# Mutating a nanobody against a CopY family regulator

The starting design was a 115-residue nanobody (VHH), modelled with all three CDRs against a bacterial CopY family transcriptional regulator.

Starting nanobody: QLQLVESGGGLVQAGGSMRLSCAASRNIINYSMGWHRQAPGKQRELVAKIADDFTYYADSVKGRFTISRDNTKNTVYLQMNSLKVEDTAVYYCAADLNDTLKTYWGQGTQVTVSS

Target: MKRLPDTELEVMKALWKLGADTPRAALDQALEDFGWASNTVNTYLARLAEKGFVSVRREGKSNRYTPLVSQEDYLAFDSRSVLSRLYGSSPRNFVAALARTGLKRQDLDELRSLLDQLEEDTKA

Folding the sequences together gives this model.
Amino acid sequence: MKRLPDTELEVMKALWKLGADTPRAALDQALEDFGWASNTVNTYLARLAEKGFVSVRREGKSNRYTPLVSQEDYLAFDSRSVLSRLYGSSPRNFVAALARTGLKRQDLDELRSLLDQLEEDTKA
Amino acid sequence: QLQLVESGGGLVQAGGSMRLSCAASRNIINYSMGWHRQAPGKQRELVAKIADDFTYYADSVKGRFTISRDNTKNTVYLQMNSLKVEDTAVYYCAADLNDTLKTYWGQGTQVTVSS
Repeated sequence: MKRLPDTELEVMKALWKLGADTPRAALDQALEDFGWASNTVNTYLARLAEKGFVSVRREGKSNRYTPLVSQEDYLAFDSRSVLSRLYGSSPRNFVAALARTGLKRQDLDELRSLLDQLEEDTKA
Repeated sequence: QLQLVESGGGLVQAGGSMRLSCAASRNIINYSMGWHRQAPGKQRELVAKIADDFTYYADSVKGRFTISRDNTKNTVYLQMNSLKVEDTAVYYCAADLNDTLKTYWGQGTQVTVSS
């Protein structure tokens, strides 16, 4: 799996939101705020298909698009990549950097709860 | 497991109105919800979709159909106005989860528009 450029990632976010077998018109509507020409969206979709992120099914004169990689799987991959490239593969270094962004008490409670669940899962 | 149950279908005269409901067994806030239809001998087609504030309508129903949802009731609606005989189909509710590649389908409800 490859890390996506920001533009291709925005296309994937729209497809993850819309789901399987998305008509091109629905995708265009979801992306309209970017102001991309149809030709530009074609290029991004072609690159995503080549990378194995999207399948294309032709229906009459228009195409239907389906994500092949889930958002959950991409986020897991991206998180591992960021940890490796920027944080020495250290979750501690990542959390320390995140804490500098201003974690609130609610954020800390949620993280503590998540860590407790993860410890329970690993003991099993 | 998300379960979807459609209701509100039936027989209606052309020019009339009908509202379909889709009750979900769980909270739907993170799902993209949609209505599809399948007429006899035709492929199933997307009619309308709602995700957050985003809505989409097929050209054949724009201006006549409105999709909406009530997250407190875990229910999605399709208001169908100015019905035509061509709208006769089985209407299916569908849910797509944005975190996975899973689509859930209802059993469908028949809508018949008579001339």

All structures and binding changes described here were predicted by computation, not observed in experiments. Residues are numbered sequentially along each chain rather than by an antibody scheme.

In the nanobody's CDR2, Phe54 lay against target Leu18, Gln29 and Ala30, Tyr56 against target Ala25 and Ala26, and Ala51 against target Lys17. Binder Lys49 hydrogen-bonded to the target backbone at Leu18, as did Ser32 of CDR1 at Lys17. In CDR3, Asp96 touched target Gly19, Asp99 paired backbone to backbone with target Glu72, and Leu101 covered target Pro67 through Ser70. Framework Leu46 rested on target Pro23.

## Y56G and N98E

With Y56G and N98E, predicted binding dropped sharply from that of the starting design, which remained the parent sequence. Binder Tyr56 had covered target Ala25 and Ala26, while Asn98 had only grazed target Trp16, Lys17 and Gln71. The mutant could not be placed reliably on the target. Glycine removes the ring and loosens the backbone, and glutamate adds a charge, so either mutation could have been responsible.

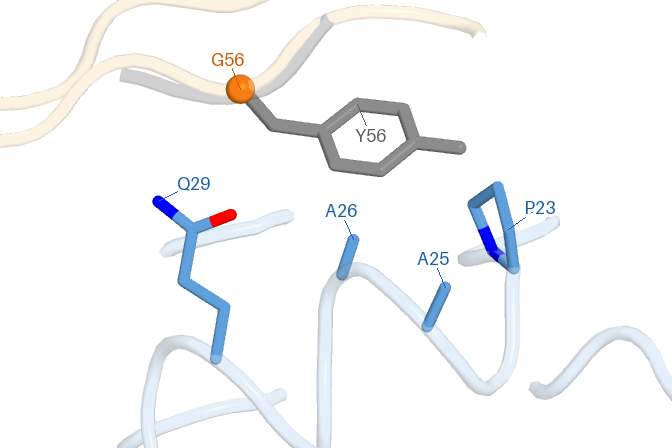
Y56G laid onto the parent's pose near target Pro23, Ala25, Ala26 and Gln29, with the old side chain gray, the new residue orange and target residues blue. Each close-up shows one of several predicted models, with close polar atoms joined by dashes; some don't hold up in repeat predictions, and the text doesn't count them.

## D96P, N98D and L101I

Together, D96P, N98D and L101I severely compromised predicted affinity, and none was kept. Binder Asp96 had met target Gly19, Asn98 had made only light contact, and Leu101 had lain along target Pro67 to Ser70. No dependable pose emerged for comparison. Proline restricts the backbone and isoleucine branches close to it, so CDR3 may have lost the shape that fitted this surface.

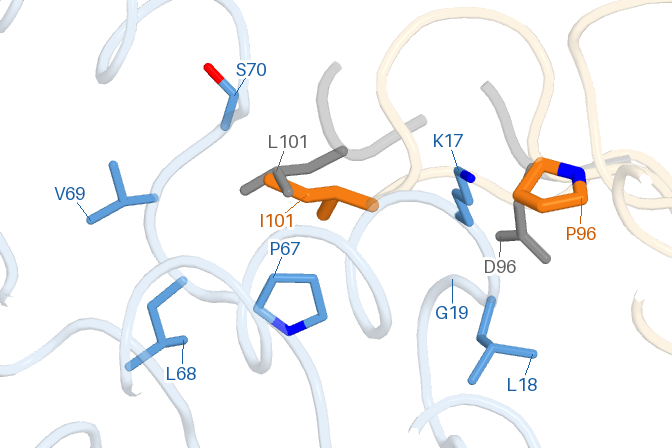
L101I and D96P with target Lys17 to Gly19 and Pro67 to Ser70.

## F54L, N98Q and D99I

Modelled binding under F54L, N98Q and D99I was greatly impaired, so the parent sequence stood. Binder Leu54 still reached target Leu18 and Ala30 but lost the phenylalanine's contact with Gln29. In CDR3, Gln98 settled against target Lys17, and Ile99 both touched target Gln71 and Glu72 and bonded to their backbone. This mix of gained and lost contacts did not explain so large a decline.

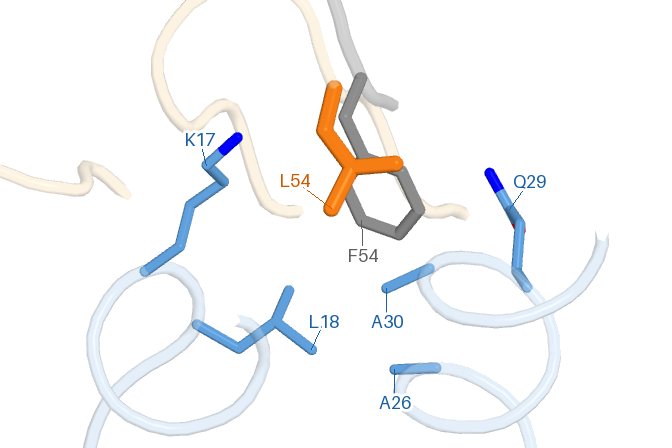
F54L beside target Leu18, Gln29 and Ala30.

## S32N

S32N counted as a loser for predicted binding and was set aside. Binder Ser32 had hydrogen-bonded to the backbone of target Lys17, whereas Asn32 merely leaned on that residue. The larger amide probably fitted less well, bringing a polar group to the interface without a bonding partner on the target.

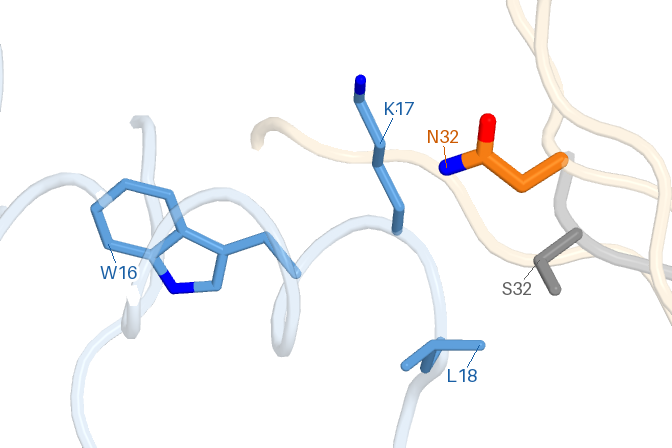
S32N beside target Trp16, Lys17 and Leu18.

## K49F and T55L

Given K49F and T55L, computed binding fell steeply, and the pair was discarded. Binder Lys49 had rested on target Leu18 and bonded to its backbone, while the backbone of Thr55 had bonded to target Gln29. The mutant's placement was uncertain. A phenyl ring cannot donate lysine's hydrogen bond, a plausible cause, although neither mutation was tested alone.

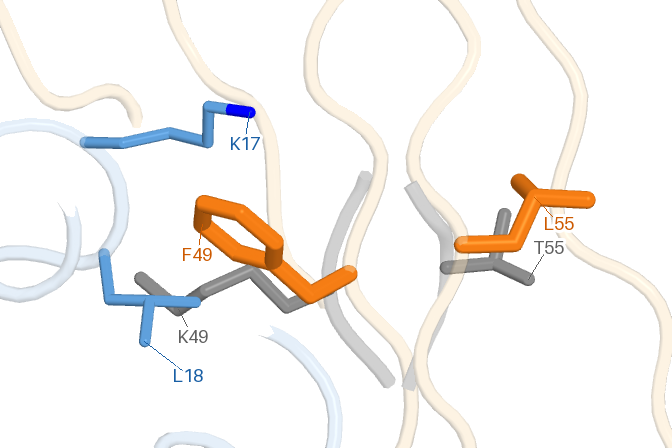
K49F and T55L with target Lys17 and Leu18.

## F54H

The F54H mutation badly compromised predicted affinity and was not retained. Binder Phe54 had occupied the patch formed by target Leu18, Gln29 and Ala30, and with histidine there was no trustworthy pose. The patch is largely nonpolar, so it probably offered too little to repay stripping water from histidine's ring nitrogens.

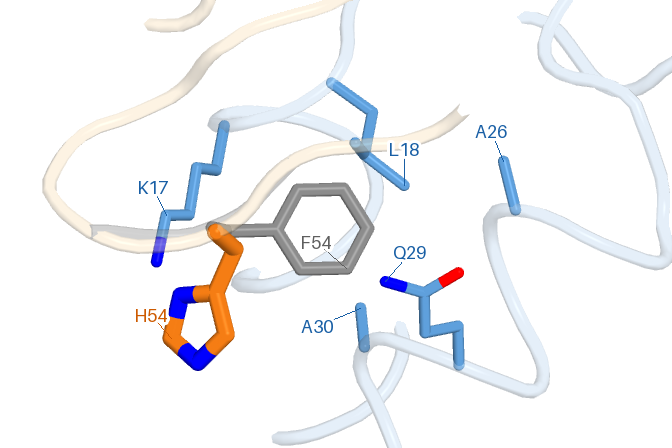
F54H laid onto the parent's pose beside target Leu18, Gln29 and Ala30.

## S32A, F54I and T55K

Under S32A, F54I and T55K, predicted binding improved, and this mutant became the parent sequence. Binder Ala32 traded serine's hydrogen bond to target Lys17 for contact with target Leu18. Ile54 held the same patch as phenylalanine, while Lys55 lost the backbone bond to target Gln29 and only brushed it. Nearby, binder Ala51 gained contact with target Leu18, and Lys49 stopped packing there but added a bond to the backbone of target Ala20.

Smaller nonpolar side chains may have let the nanobody settle more snugly around target Leu18, though no single mutation could be credited.

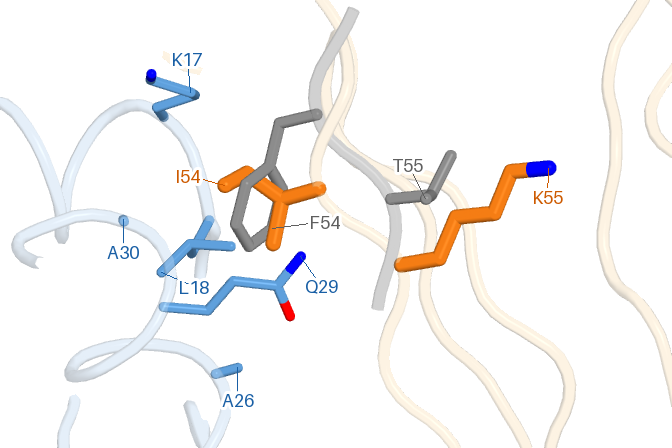
F54I and T55K with target Leu18, Ala26, Gln29 and Ala30.

## L97D and N98Q

The pair L97D and N98Q was a winner for modelled binding, and both were carried forward. Binder position 97 made no lasting target contact as either residue. Asn98 had touched target Trp16 in the parent, and Gln98 kept that contact, reached target Lys17 and hydrogen-bonded to its backbone. Binder Asp99 also gained a backbone bond with target Gln71.

Glutamine's extra methylene may have brought its amide within bonding range. However, N98Q was not isolated, and it had fared poorly alongside F54L and D99I, where that side-chain bond was absent.

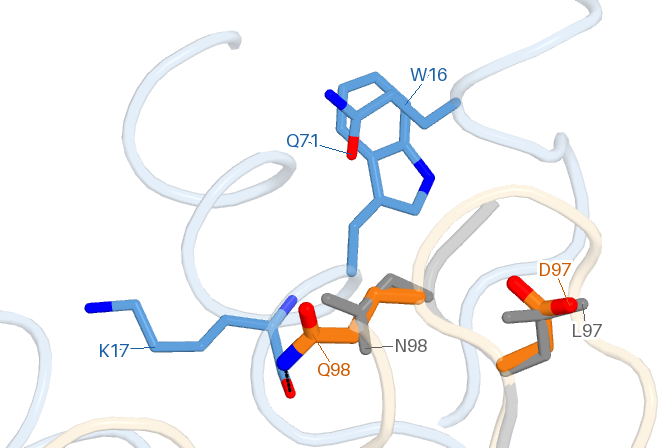
N98Q and L97D with target Trp16, Lys17 and Gln71.

## K55R

With K55R, predicted binding stayed about level, and the parent sequence kept lysine. Binder Lys55 had skimmed target Gln29, whereas Arg55 bonded to it through its own backbone. The swap conserved the charge and the bond did not involve the side chain, which may explain the small difference.

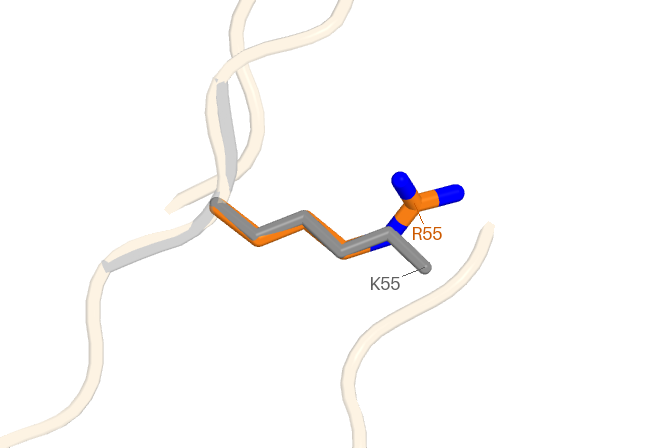
K55R, with no target residue near enough to be drawn.

## I54L and Y56F

The I54L and Y56F mutations spared computed affinity but were not adopted. Binder Leu54 kept target Gln29 and Ala30 while losing Leu18. Phe56 covered target Pro23, Ala25 and Ala26 just as tyrosine had in this parent, suggesting that the ring mattered more than the hydroxyl against these nonpolar residues.

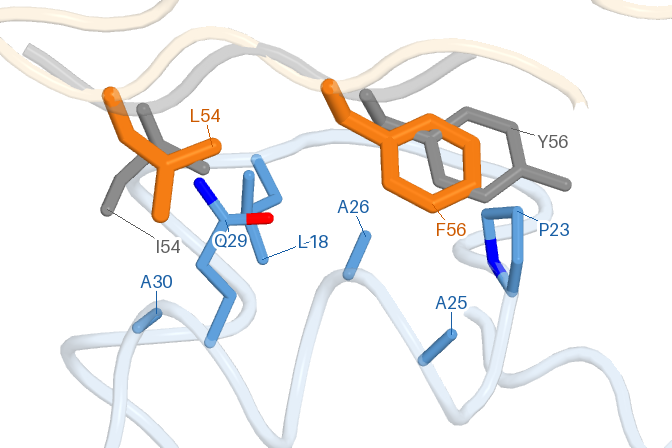
I54L and Y56F with target Leu18, Pro23, Ala25, Ala26, Gln29 and Ala30.

## A32Y and L101I

Predicted binding under A32Y and L101I was heavily impaired, leaving the parent sequence in place. Binder Ala32 had sat against target Leu18, and Leu101 along target Pro67 to Ser70. The mutant found no convincing position on the target. Tyrosine may have been too bulky at 32, in keeping with S32N, but L101I had also appeared in an earlier steep loss and could have contributed.

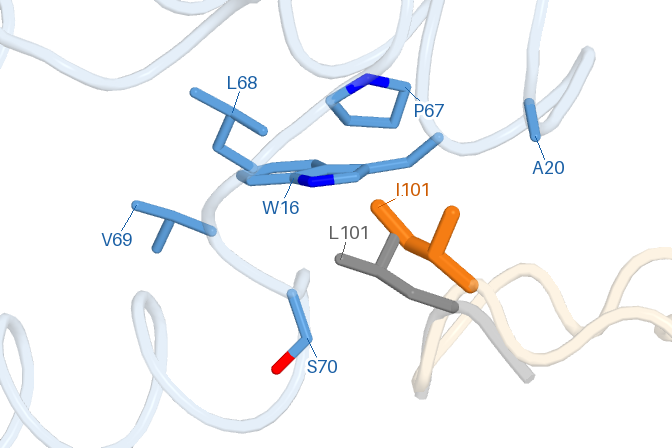
L101I laid onto the parent's pose near target Trp16, Ala20 and Pro67 to Ser70.

## D99Y

D99Y came out a winner for predicted binding and entered the parent sequence. Binder Tyr99 preserved aspartate's backbone bonds with target Gln71 and Glu72 and added packing against both, while Leu101 slipped off target Leu68. The gain could have come from the ring's added contact, from removing a negative charge beside target Glu72, or from both.

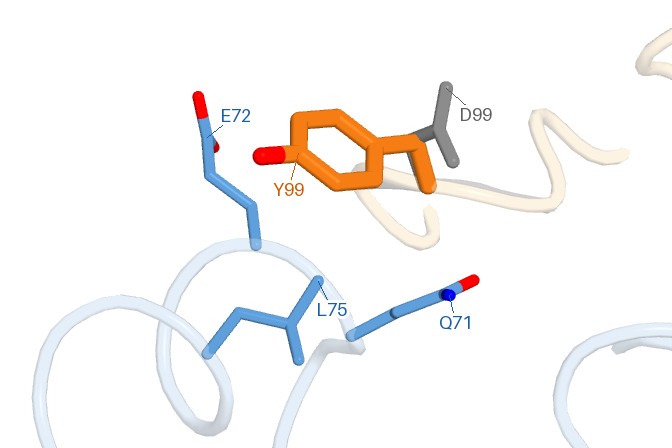
D99Y beside target Gln71, Glu72 and Leu75.

## I54L and Y99R

Given I54L and Y99R, modelled binding held roughly steady, and the parent sequence was unchanged. This time binder Leu54 matched isoleucine's contacts with target Leu18, Gln29 and Ala30. Arg99 retained the backbone bonds but not tyrosine's packing. Elsewhere, the backbone of binder Lys55 bonded to target Gln29, and Leu101 regained target Leu68. The ring at 99 therefore seemed dispensable, unless these gains masked its loss.

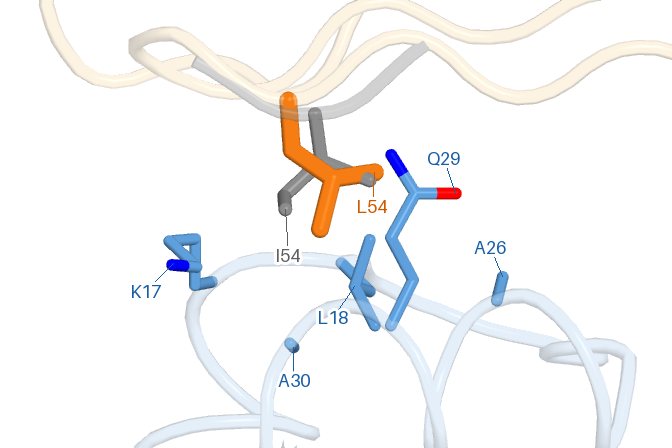
I54L beside target Leu18, Gln29 and Ala30.

## I54M and Y99M

The I54M and Y99M mutations left predicted affinity much as it was, and neither was carried forward. Like the residues they replaced, binder Met54 covered target Leu18, Gln29 and Ala30, and Met99 touched and bonded to target Gln71 and Glu72. Binder Lys49 and Asp96 lost their bonds to the backbone of target Ala20, while the Lys55 backbone gained one to target Gln29. Flexible, nonpolar methionine apparently adapted to both sites.

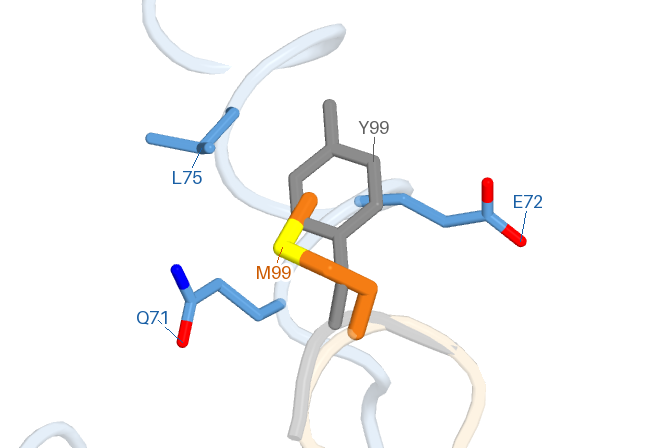
Y99M beside target Gln71, Glu72 and Leu75.

## I54V

Computed binding under I54V was preserved, and isoleucine stayed in the parent sequence. Although a carbon smaller, binder Val54 still reached target Leu18, Gln29 and Ala30, suggesting that a modest aliphatic group sufficed. A salt bridge appeared between binder Asp53 and target Lys17 without an evident net benefit.

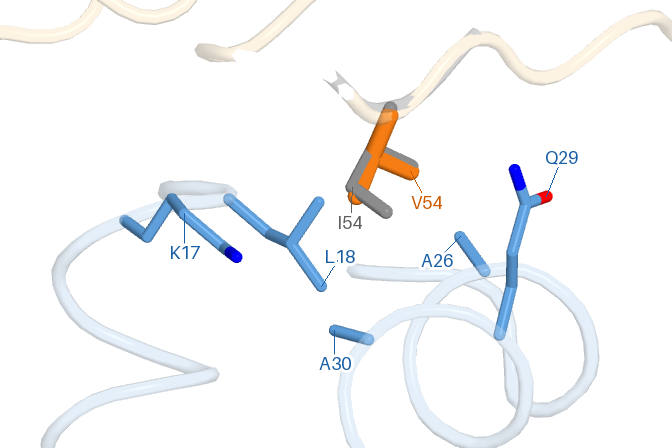
I54V with target Lys17, Leu18, Gln29 and Ala30.

## Y56F, Q98Y and L101F

The combination of Y56F, Q98Y and L101F was a heavy loser for predicted binding and was dropped. Binder Tyr98 still touched target Lys17 but lost glutamine's bond to its backbone and the contact with target Trp16. Phe56 added contacts with target Leu18 and Thr22, and Phe101 with target Trp16 and Leu68.

Elsewhere, binder Asp52 formed a salt bridge with target Lys17 and Ile54 reached target Ala26, but binder Ala32, Leu46 and Asp96 came away from target Leu18, Pro23 and Gly19, respectively. Since Y56F had been tolerated earlier, the new CDR3 rings may have shifted the nanobody out of its seat.

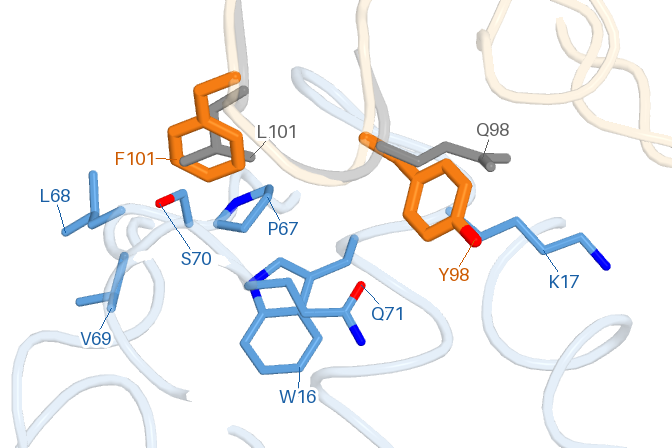
L101F and Q98Y with target Trp16, Lys17 and Pro67 to Gln71.

## Y99S and L101Q

With Y99S and L101Q, predicted binding stayed near that of the parent sequence, which was retained. Binder Ser99 kept the backbone bonds to target Gln71 and Glu72 without tyrosine's packing, and neighbouring Thr100 picked up contact with target Glu72. Gln101 held target Pro67 and Ser70 and exchanged Val69 for Trp16. Tolerance of serine, like arginine, suggested that D99Y had helped at least partly by removing aspartate.

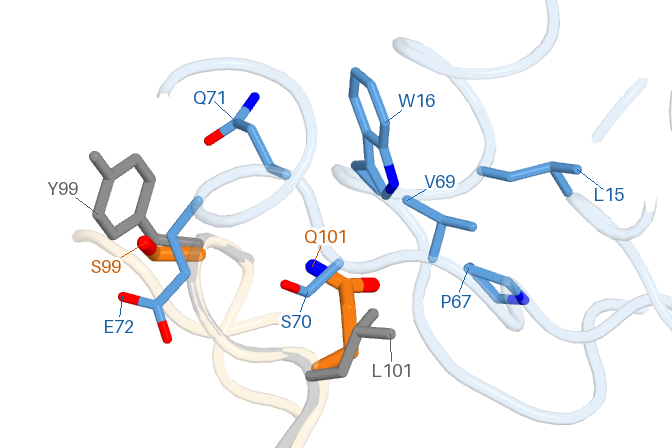
L101Q and Y99S with target Trp16, Pro67 and Val69 to Glu72.

## The final design: S32A, F54I, T55K, L97D, N98Q and D99Y

The best design overall was the parent sequence established by D99Y. Its predicted binding was far better than the starting design's, and its interface was modelled with confidence.

Final nanobody: QLQLVESGGGLVQAGGSMRLSCAASRNIINYAMGWHRQAPGKQRELVAKIADDIKYYADSVKGRFTISRDNTKNTVYLQMNSLKVEDTAVYYCAADDQYTLKTYWGQGTQVTVSS

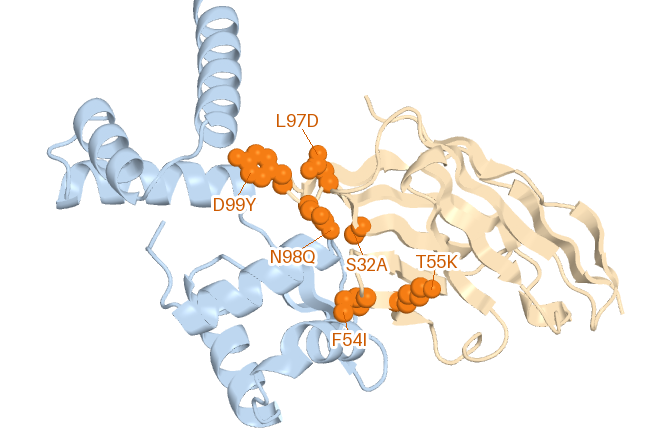
The whole final complex, with the target pale blue, the binder pale orange and the side chains that differ from the start as orange spheres.

## What this target wants from a binder

The predictions favored a binder that gripped target Trp16 to Ala20 through hydrogen bonds to its backbone. Binder Lys49, Asp96 and Gln98 supplied the polar side chains, while small Ala32 and Ala51 fitted against target Leu18. Position 54 needed a nonpolar side chain for target Leu18, Gln29 and Ala30, with isoleucine, valine, leucine and methionine comparable in the later parents. Position 56 suited an aromatic ring over target Pro23 and Ala26.

At target Gln71 and Glu72, the predictions favored backbone pairing with a non-acidic residue at binder position 99. Tyrosine was the only replacement tested alone, and the poor mutant containing Ile99 showed that removing the charge was no guarantee. Leucine served at 101 against target Pro67, Val69 and Ser70, and glutamine was tolerated there alongside Ser99.

The clearest things to avoid were asparagine at binder position 32 and histidine at 54. The predictions also disfavored mutants carrying Tyr32, Phe49, Gly56, Pro96, an acidic residue or tyrosine at 98, or isoleucine or phenylalanine at 101, although each of these was seen only in combination with other mutations.